A binder that lies across a β-sheet has a mixed chemical problem to solve. At this site on a lipocalin-like domain-containing protein from Alphaproteobacteria, nonpolar isoleucine, valine and proline side chains sit among small hydroxyl groups and charges of both signs. Covering nonpolar surface generally pays, while taking water away from a polar group has a cost unless the binder offers it a new partner.

The target sequence: MADAAALLGTWRMVSWTRTAVATGKITDAMGADPIGYIAYHADGRMMALVVDRHRAKLKGTTPTDDEKVALFDSMLAYSASYTLDDDKVVHHVDAAWNPAWGVSDLIRPYTLEGDTLVISGAPGEDPVTGEAVIYRMEFRKVR

The starting design, a 75-residue minibinder that meets the target with two helices: SLLDKKPSQLNDDDYAKLAVQEGIYFIAFLKADKKAKETGSEEYKKLADEYFRISMEYLKKGEEYLKWARAKAAQ

Every structure and effect described here comes from a computed assessment of the interface, not from measurement. Each round makes one replacement in the working design, meaning the best binder so far, and is judged against it.

## Round 1: L59F

L59F, in the binder's second helix, is predicted to bind better. The leucine rests against target T111 and S120. Phenylalanine keeps both and also reaches target P109, Y110 and V118. Elsewhere, binder F26 gains a contact with target I107, and binder L66 with target R136.

A broad, flat ring probably covers this stretch of sheet more completely than leucine can. F59 becomes part of the working design.

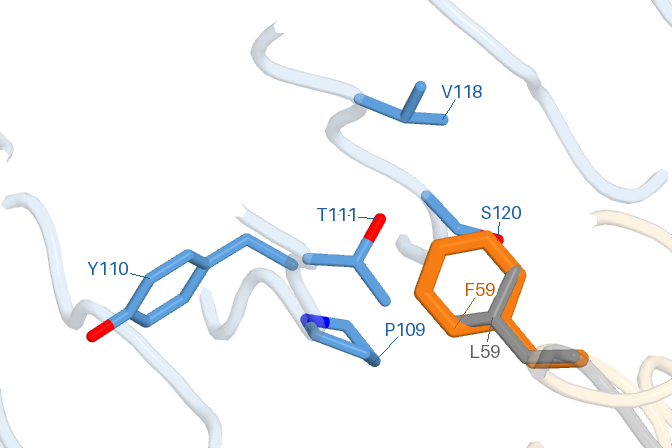
L59F, with the old side chain in gray, the new one in orange, and target P109, Y110, T111, V118 and S120 in blue. Here and below, any dashes link polar atoms that lie close in one sampled model; a bond that most other predictions lack is treated as absent in the text.

## Round 2: E22Q

The calculation favors E22Q, in the first helix. Glutamate and glutamine both hydrogen-bond to target S120 and lie against target I134, so the contacts alone do not explain the gain.

One plausible reason is that a neutral amide is cheaper than a carboxylate to draw out of water and place beside an isoleucine. Q22 is carried forward along with F59.

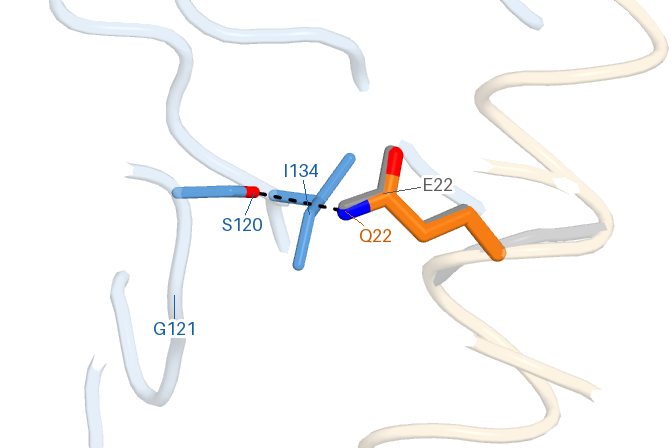
E22Q beside target S120, G121 and I134.

## Round 3: F29V

F29V, in the first helix, leaves predicted binding about the same. The phenylalanine touches target I107, whereas the shorter valine has no consistent partner. That contact seems dispensable, perhaps because binder F26 also covers I107. The working design keeps F29.

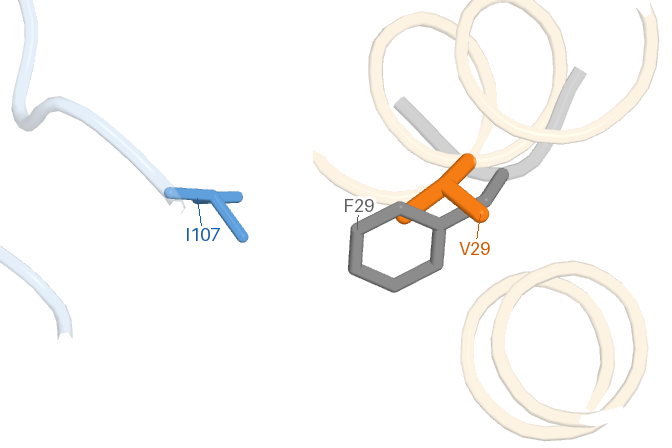
F29V near target I107.

## Round 4: Q9E

The calculation is indifferent to Q9E, in a loop of the binder. Neither side chain makes lasting contact with the target, so the added negative charge apparently has little to act on. Q9 stays.

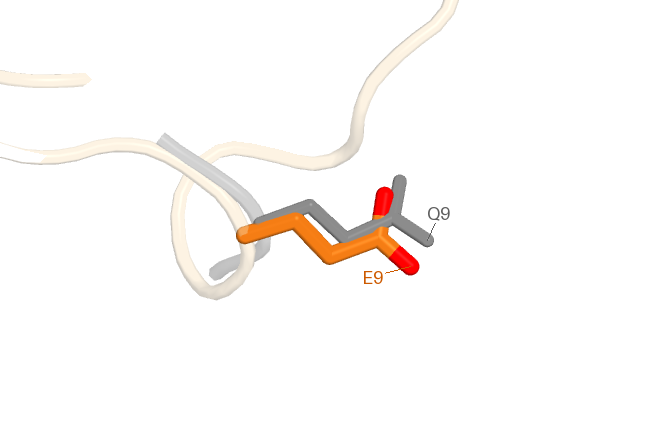
Q9E, with no target residue close enough to be drawn.

## Round 5: R70K

With R70K in the second helix, the design is predicted to bind about as well as before. The arginine forms a salt bridge with target E138 but also sits near the positive charges of target R136 and R140. Lysine loses the bridge and, of those two arginines, stays close only to R140. Giving up an attraction and a repulsion together may roughly cancel. R70 is retained.

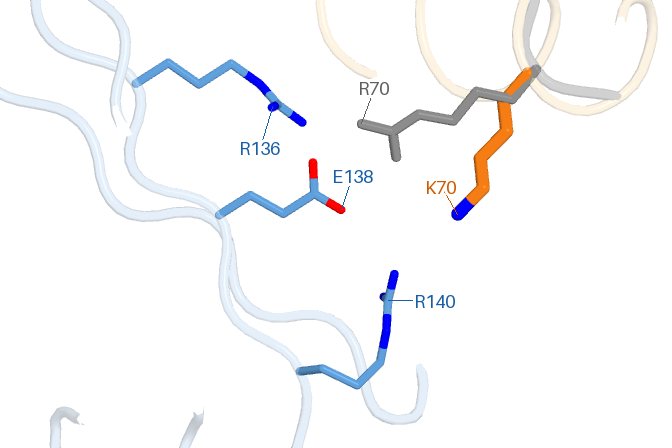
R70K with target R136, E138 and R140.

## Round 6: A19Q

A19Q, in the first helix, is neither favored nor disfavored. Alanine already sits against target T19, and glutamine does the same without finding a regular hydrogen-bond partner for its amide. The extra length is tolerated but appears to add nothing, and the binder keeps its alanine.

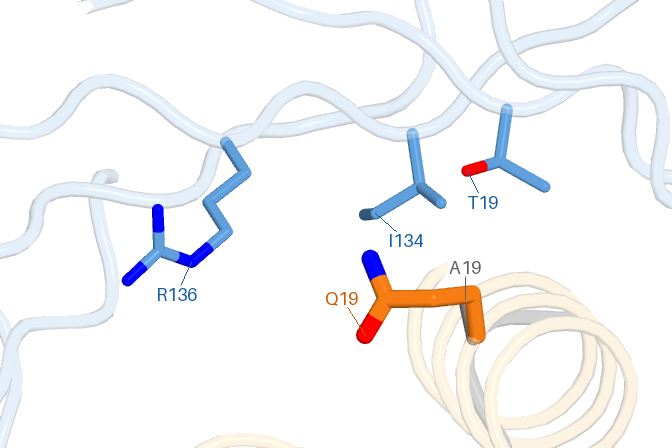
A19Q with target T19, I134 and R136.

## Round 7: K60R

Predicted binding is essentially unchanged by K60R, in the second helix. Lysine forms a salt bridge with D87, in a loop of the target, and arginine forms the same pair. The swap preserves both the charge and the partner, which fits the flat result. It is not adopted.

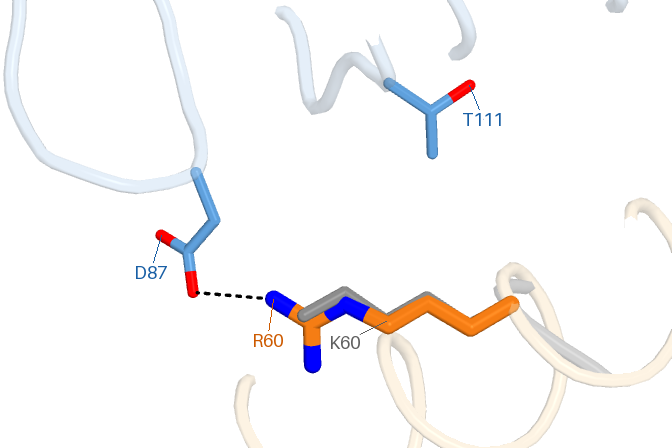
K60R beside target D87 and T111.

## Round 8: K67L

K67L, further along the second helix, comes out level with the working design. The lysine lies against target E113 and forms a salt bridge with it, while leucine has no dependable contact with the target.

Salt bridges open to water often contribute little, since both charges are well solvated when apart, and that may be the case here. K67 remains.

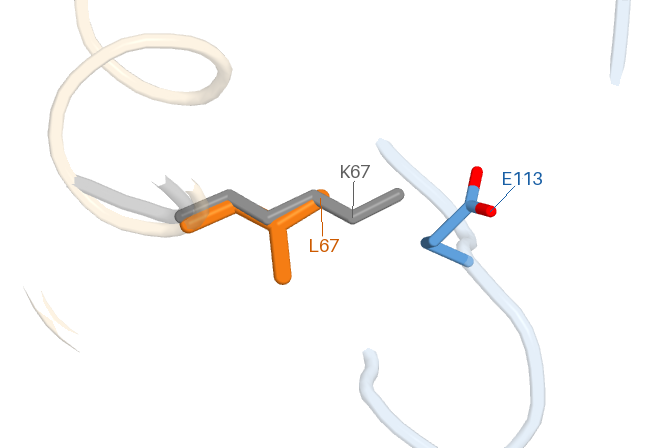
K67L near target E113.

## Round 9: E63S

E63S, in the second helix, is predicted to bind worse. The glutamate rests on target V118 and forms a salt bridge with target R136. Serine, short and neutral, only grazes R136. New contacts appear elsewhere, from binder F29, L30 and K60 to target K88, I107 and T111 respectively, but they do not make up the difference.

The likely loss is a negative charge held within reach of the target's arginine. The working design keeps E63.

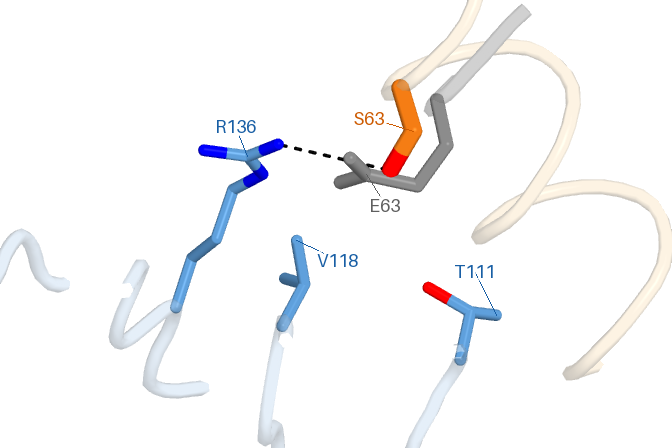
E63S with target T111, V118 and R136.

## Round 10: K60I

K60I makes no appreciable difference to the calculation. Isoleucine gives up the salt bridge to target D87 and finds no regular contact of its own, while binder L30 comes to touch target I107. Taken with K60R, this suggests that a positive charge at position 60 is optional. The lysine stays.

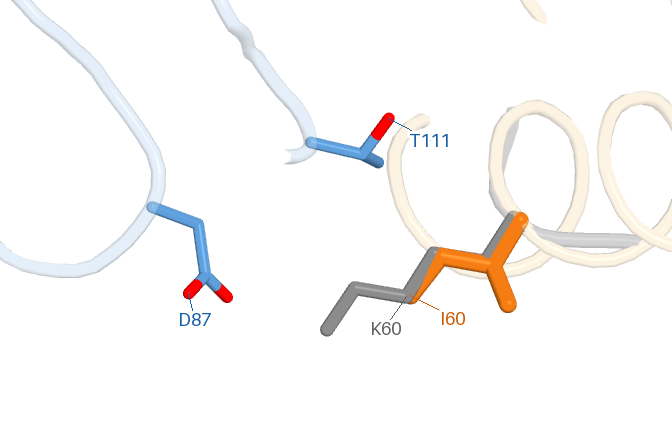
K60I near target D87 and T111.

## Round 11: A16T

In the first helix, A16T is predicted to bind much like the working design. Alanine just brushes target T19 and G24, and the larger threonine settles against G24. A firmer touch on a glycine probably buries too little surface to matter, and the replacement is set aside.

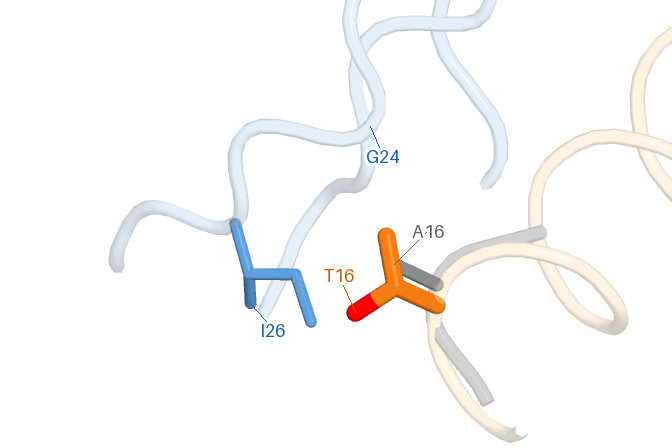
A16T beside target G24 and I26.

## Round 12: F26R

The calculation disfavors F26R, in the first helix. The phenylalanine lies on a largely nonpolar patch made of target I107, P109, G121, A122 and I134. Arginine is far from idle there: it touches target P109, P123 and I134, and hydrogen-bonds to the target backbone at I107, S120 and G121 as well as to the S120 side chain. Binder I27 also gains a contact with target P123, and binder M56 with target P109.

However, the new positive charge sits close to target R108. That repulsion, the cost of stripping water from arginine and the loss of the ring probably outweigh the added hydrogen bonds, which may largely replace bonds to water. Binder F26 is kept.

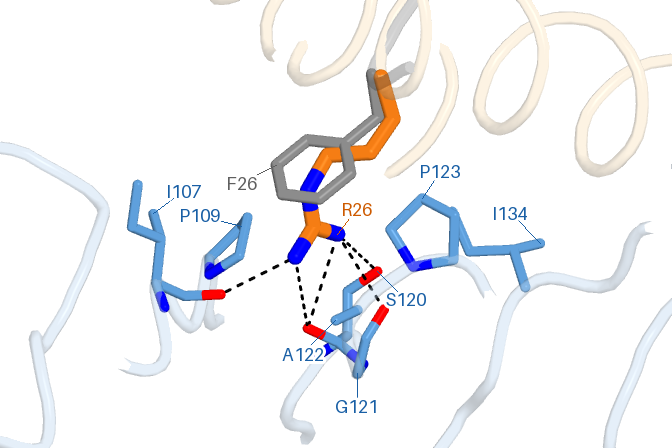
F26R among target I107, P109, S120, G121, A122, P123 and I134.

## Round 13: M56L

M56L, in the second helix, has no clear effect on predicted binding. Methionine and leucine both lean on target D87. They are nonpolar side chains of similar volume, and either seems adequate for this contact. The working design continues with M56.

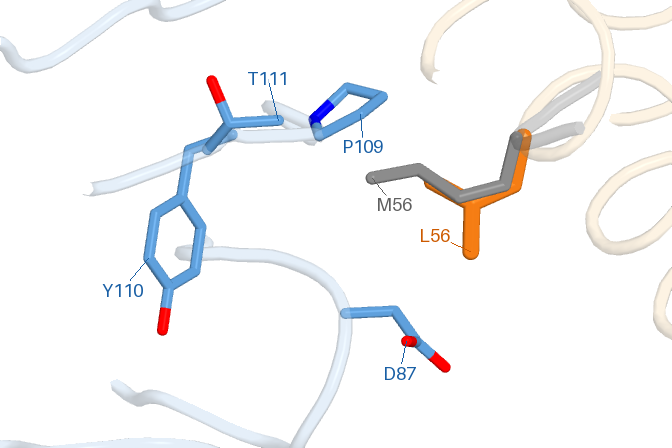
M56L with target D87, P109, Y110 and T111.

## Round 14: E63M

With E63M, the design is predicted to bind far worse. Methionine keeps glutamate's contact with target V118 and also lies against target T111 and R136, but it cannot form the salt bridge.

The surroundings of target R136 change as well. It gains hydrogen bonds from binder Y15 and Q22 and a contact with binder F59, while parting from binder L66 and R70. Binder F29 also loses its contact with target I107. One reading is that the arginine, deprived of its acidic partner, settles into a less favorable arrangement. Since methionine has the reach that serine lacks, length alone seems insufficient. E63 stays.

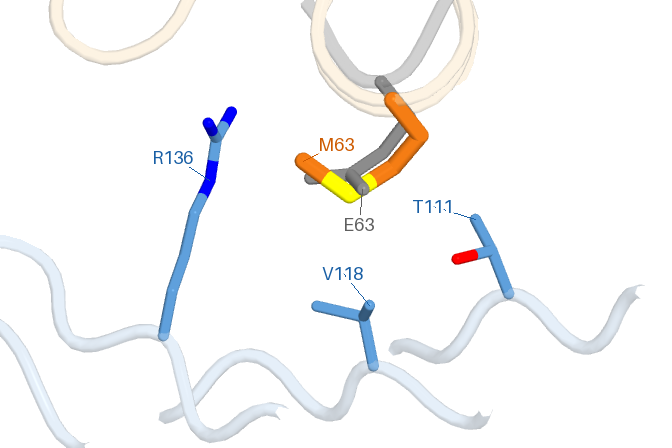
E63M against target T111, V118 and R136.

## Round 15: E64R

The calculation shows no preference for or against E64R, a charge reversal in the second helix. Neither residue engages the target in any sustained way. A helix turns about 100 degrees per residue, so neighbors such as binder positions 63 and 64 can face quite different surroundings. E64 is retained.

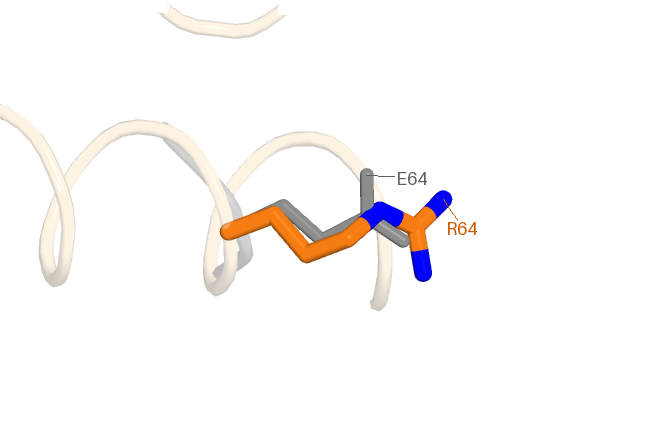
E64R, with no target residue near enough to appear.

## Round 16: E63W

E63W is strongly disfavored by the calculation. Where glutamate touches target V118 and pairs with target R136, tryptophan spreads across target T111, T116, V118, R136 and E138 without any salt bridge.

Its bulk may add a penalty, but a small polar residue, a flexible nonpolar one and a large aromatic one all fall short here. The simplest shared explanation is the missing negative charge. The glutamate remains in the working design.

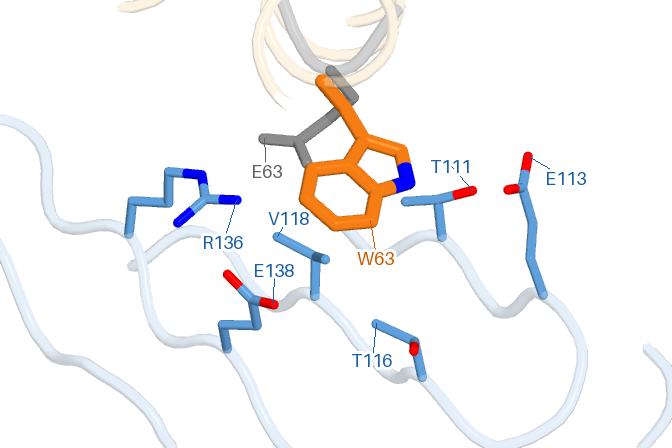
E63W with target T111, E113, T116, V118, R136 and E138.

## Round 17: K67G

K67G is predicted to bind about as well as the working design. Glycine removes the side chain, and with it the packing and salt bridge to target E113, while binder L30 picks up a contact with target I107. As with K67L, this charge pair appears to count for little. The replacement is not carried forward.

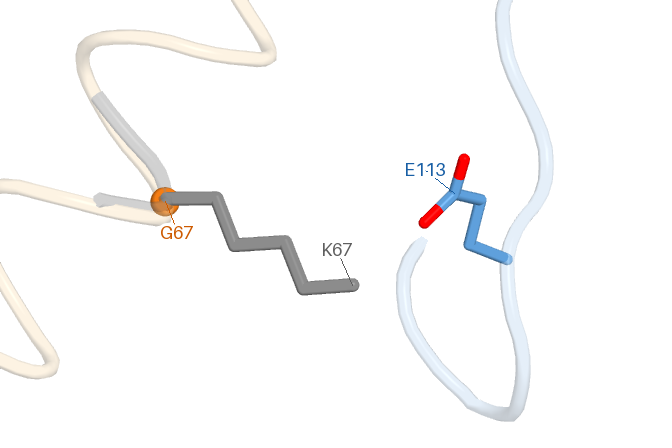
K67G near target E113.

## What the target wants

The best design overall carries L59F and E22Q, and it is predicted to bind far better than the start, with a confidently modelled interface.

Its sequence: SLLDKKPSQLNDDDYAKLAVQQGIYFIAFLKADKKAKETGSEEYKKLADEYFRISMEYFKKGEEYLKWARAKAAQ

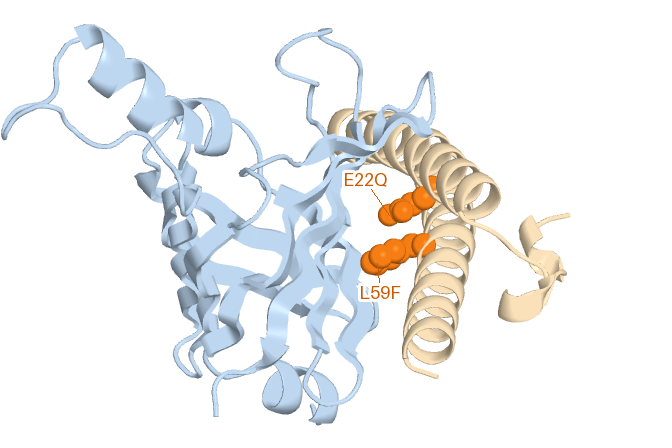
The whole final complex, with the target in pale blue, the binder in pale orange, and the changed side chains Q22 and F59 as orange spheres.

The predictions favor an interface built on binder positions 22, 26, 59 and 63. Phenylalanine suits both 26 and 59, one ring covering the patch around target I107, P109 and I134 and the other spanning target P109, T111 and V118. At 22, neutral glutamine is preferred to glutamate as the hydrogen-bond partner of target S120. At 63, glutamate is favored over every alternative tried, most likely because it pairs with target R136.

Other positions look more forgiving. The salt bridges from binder 60, 67 and 70 can each be lost with little predicted effect, and the replacements tried at 9, 16, 19, 29, 56 and 64 are neutral. Binder Y15, V20, F52 and L66 also touch the target, but their importance is untested.

What the calculation argues against is putting arginine on the nonpolar patch under position 26, or trading the acid at 63 for an uncharged side chain, even when the change brings more contacts. It favors aromatic rings on the nonpolar surface, a neutral amide beside target S120 and a negative charge facing target R136.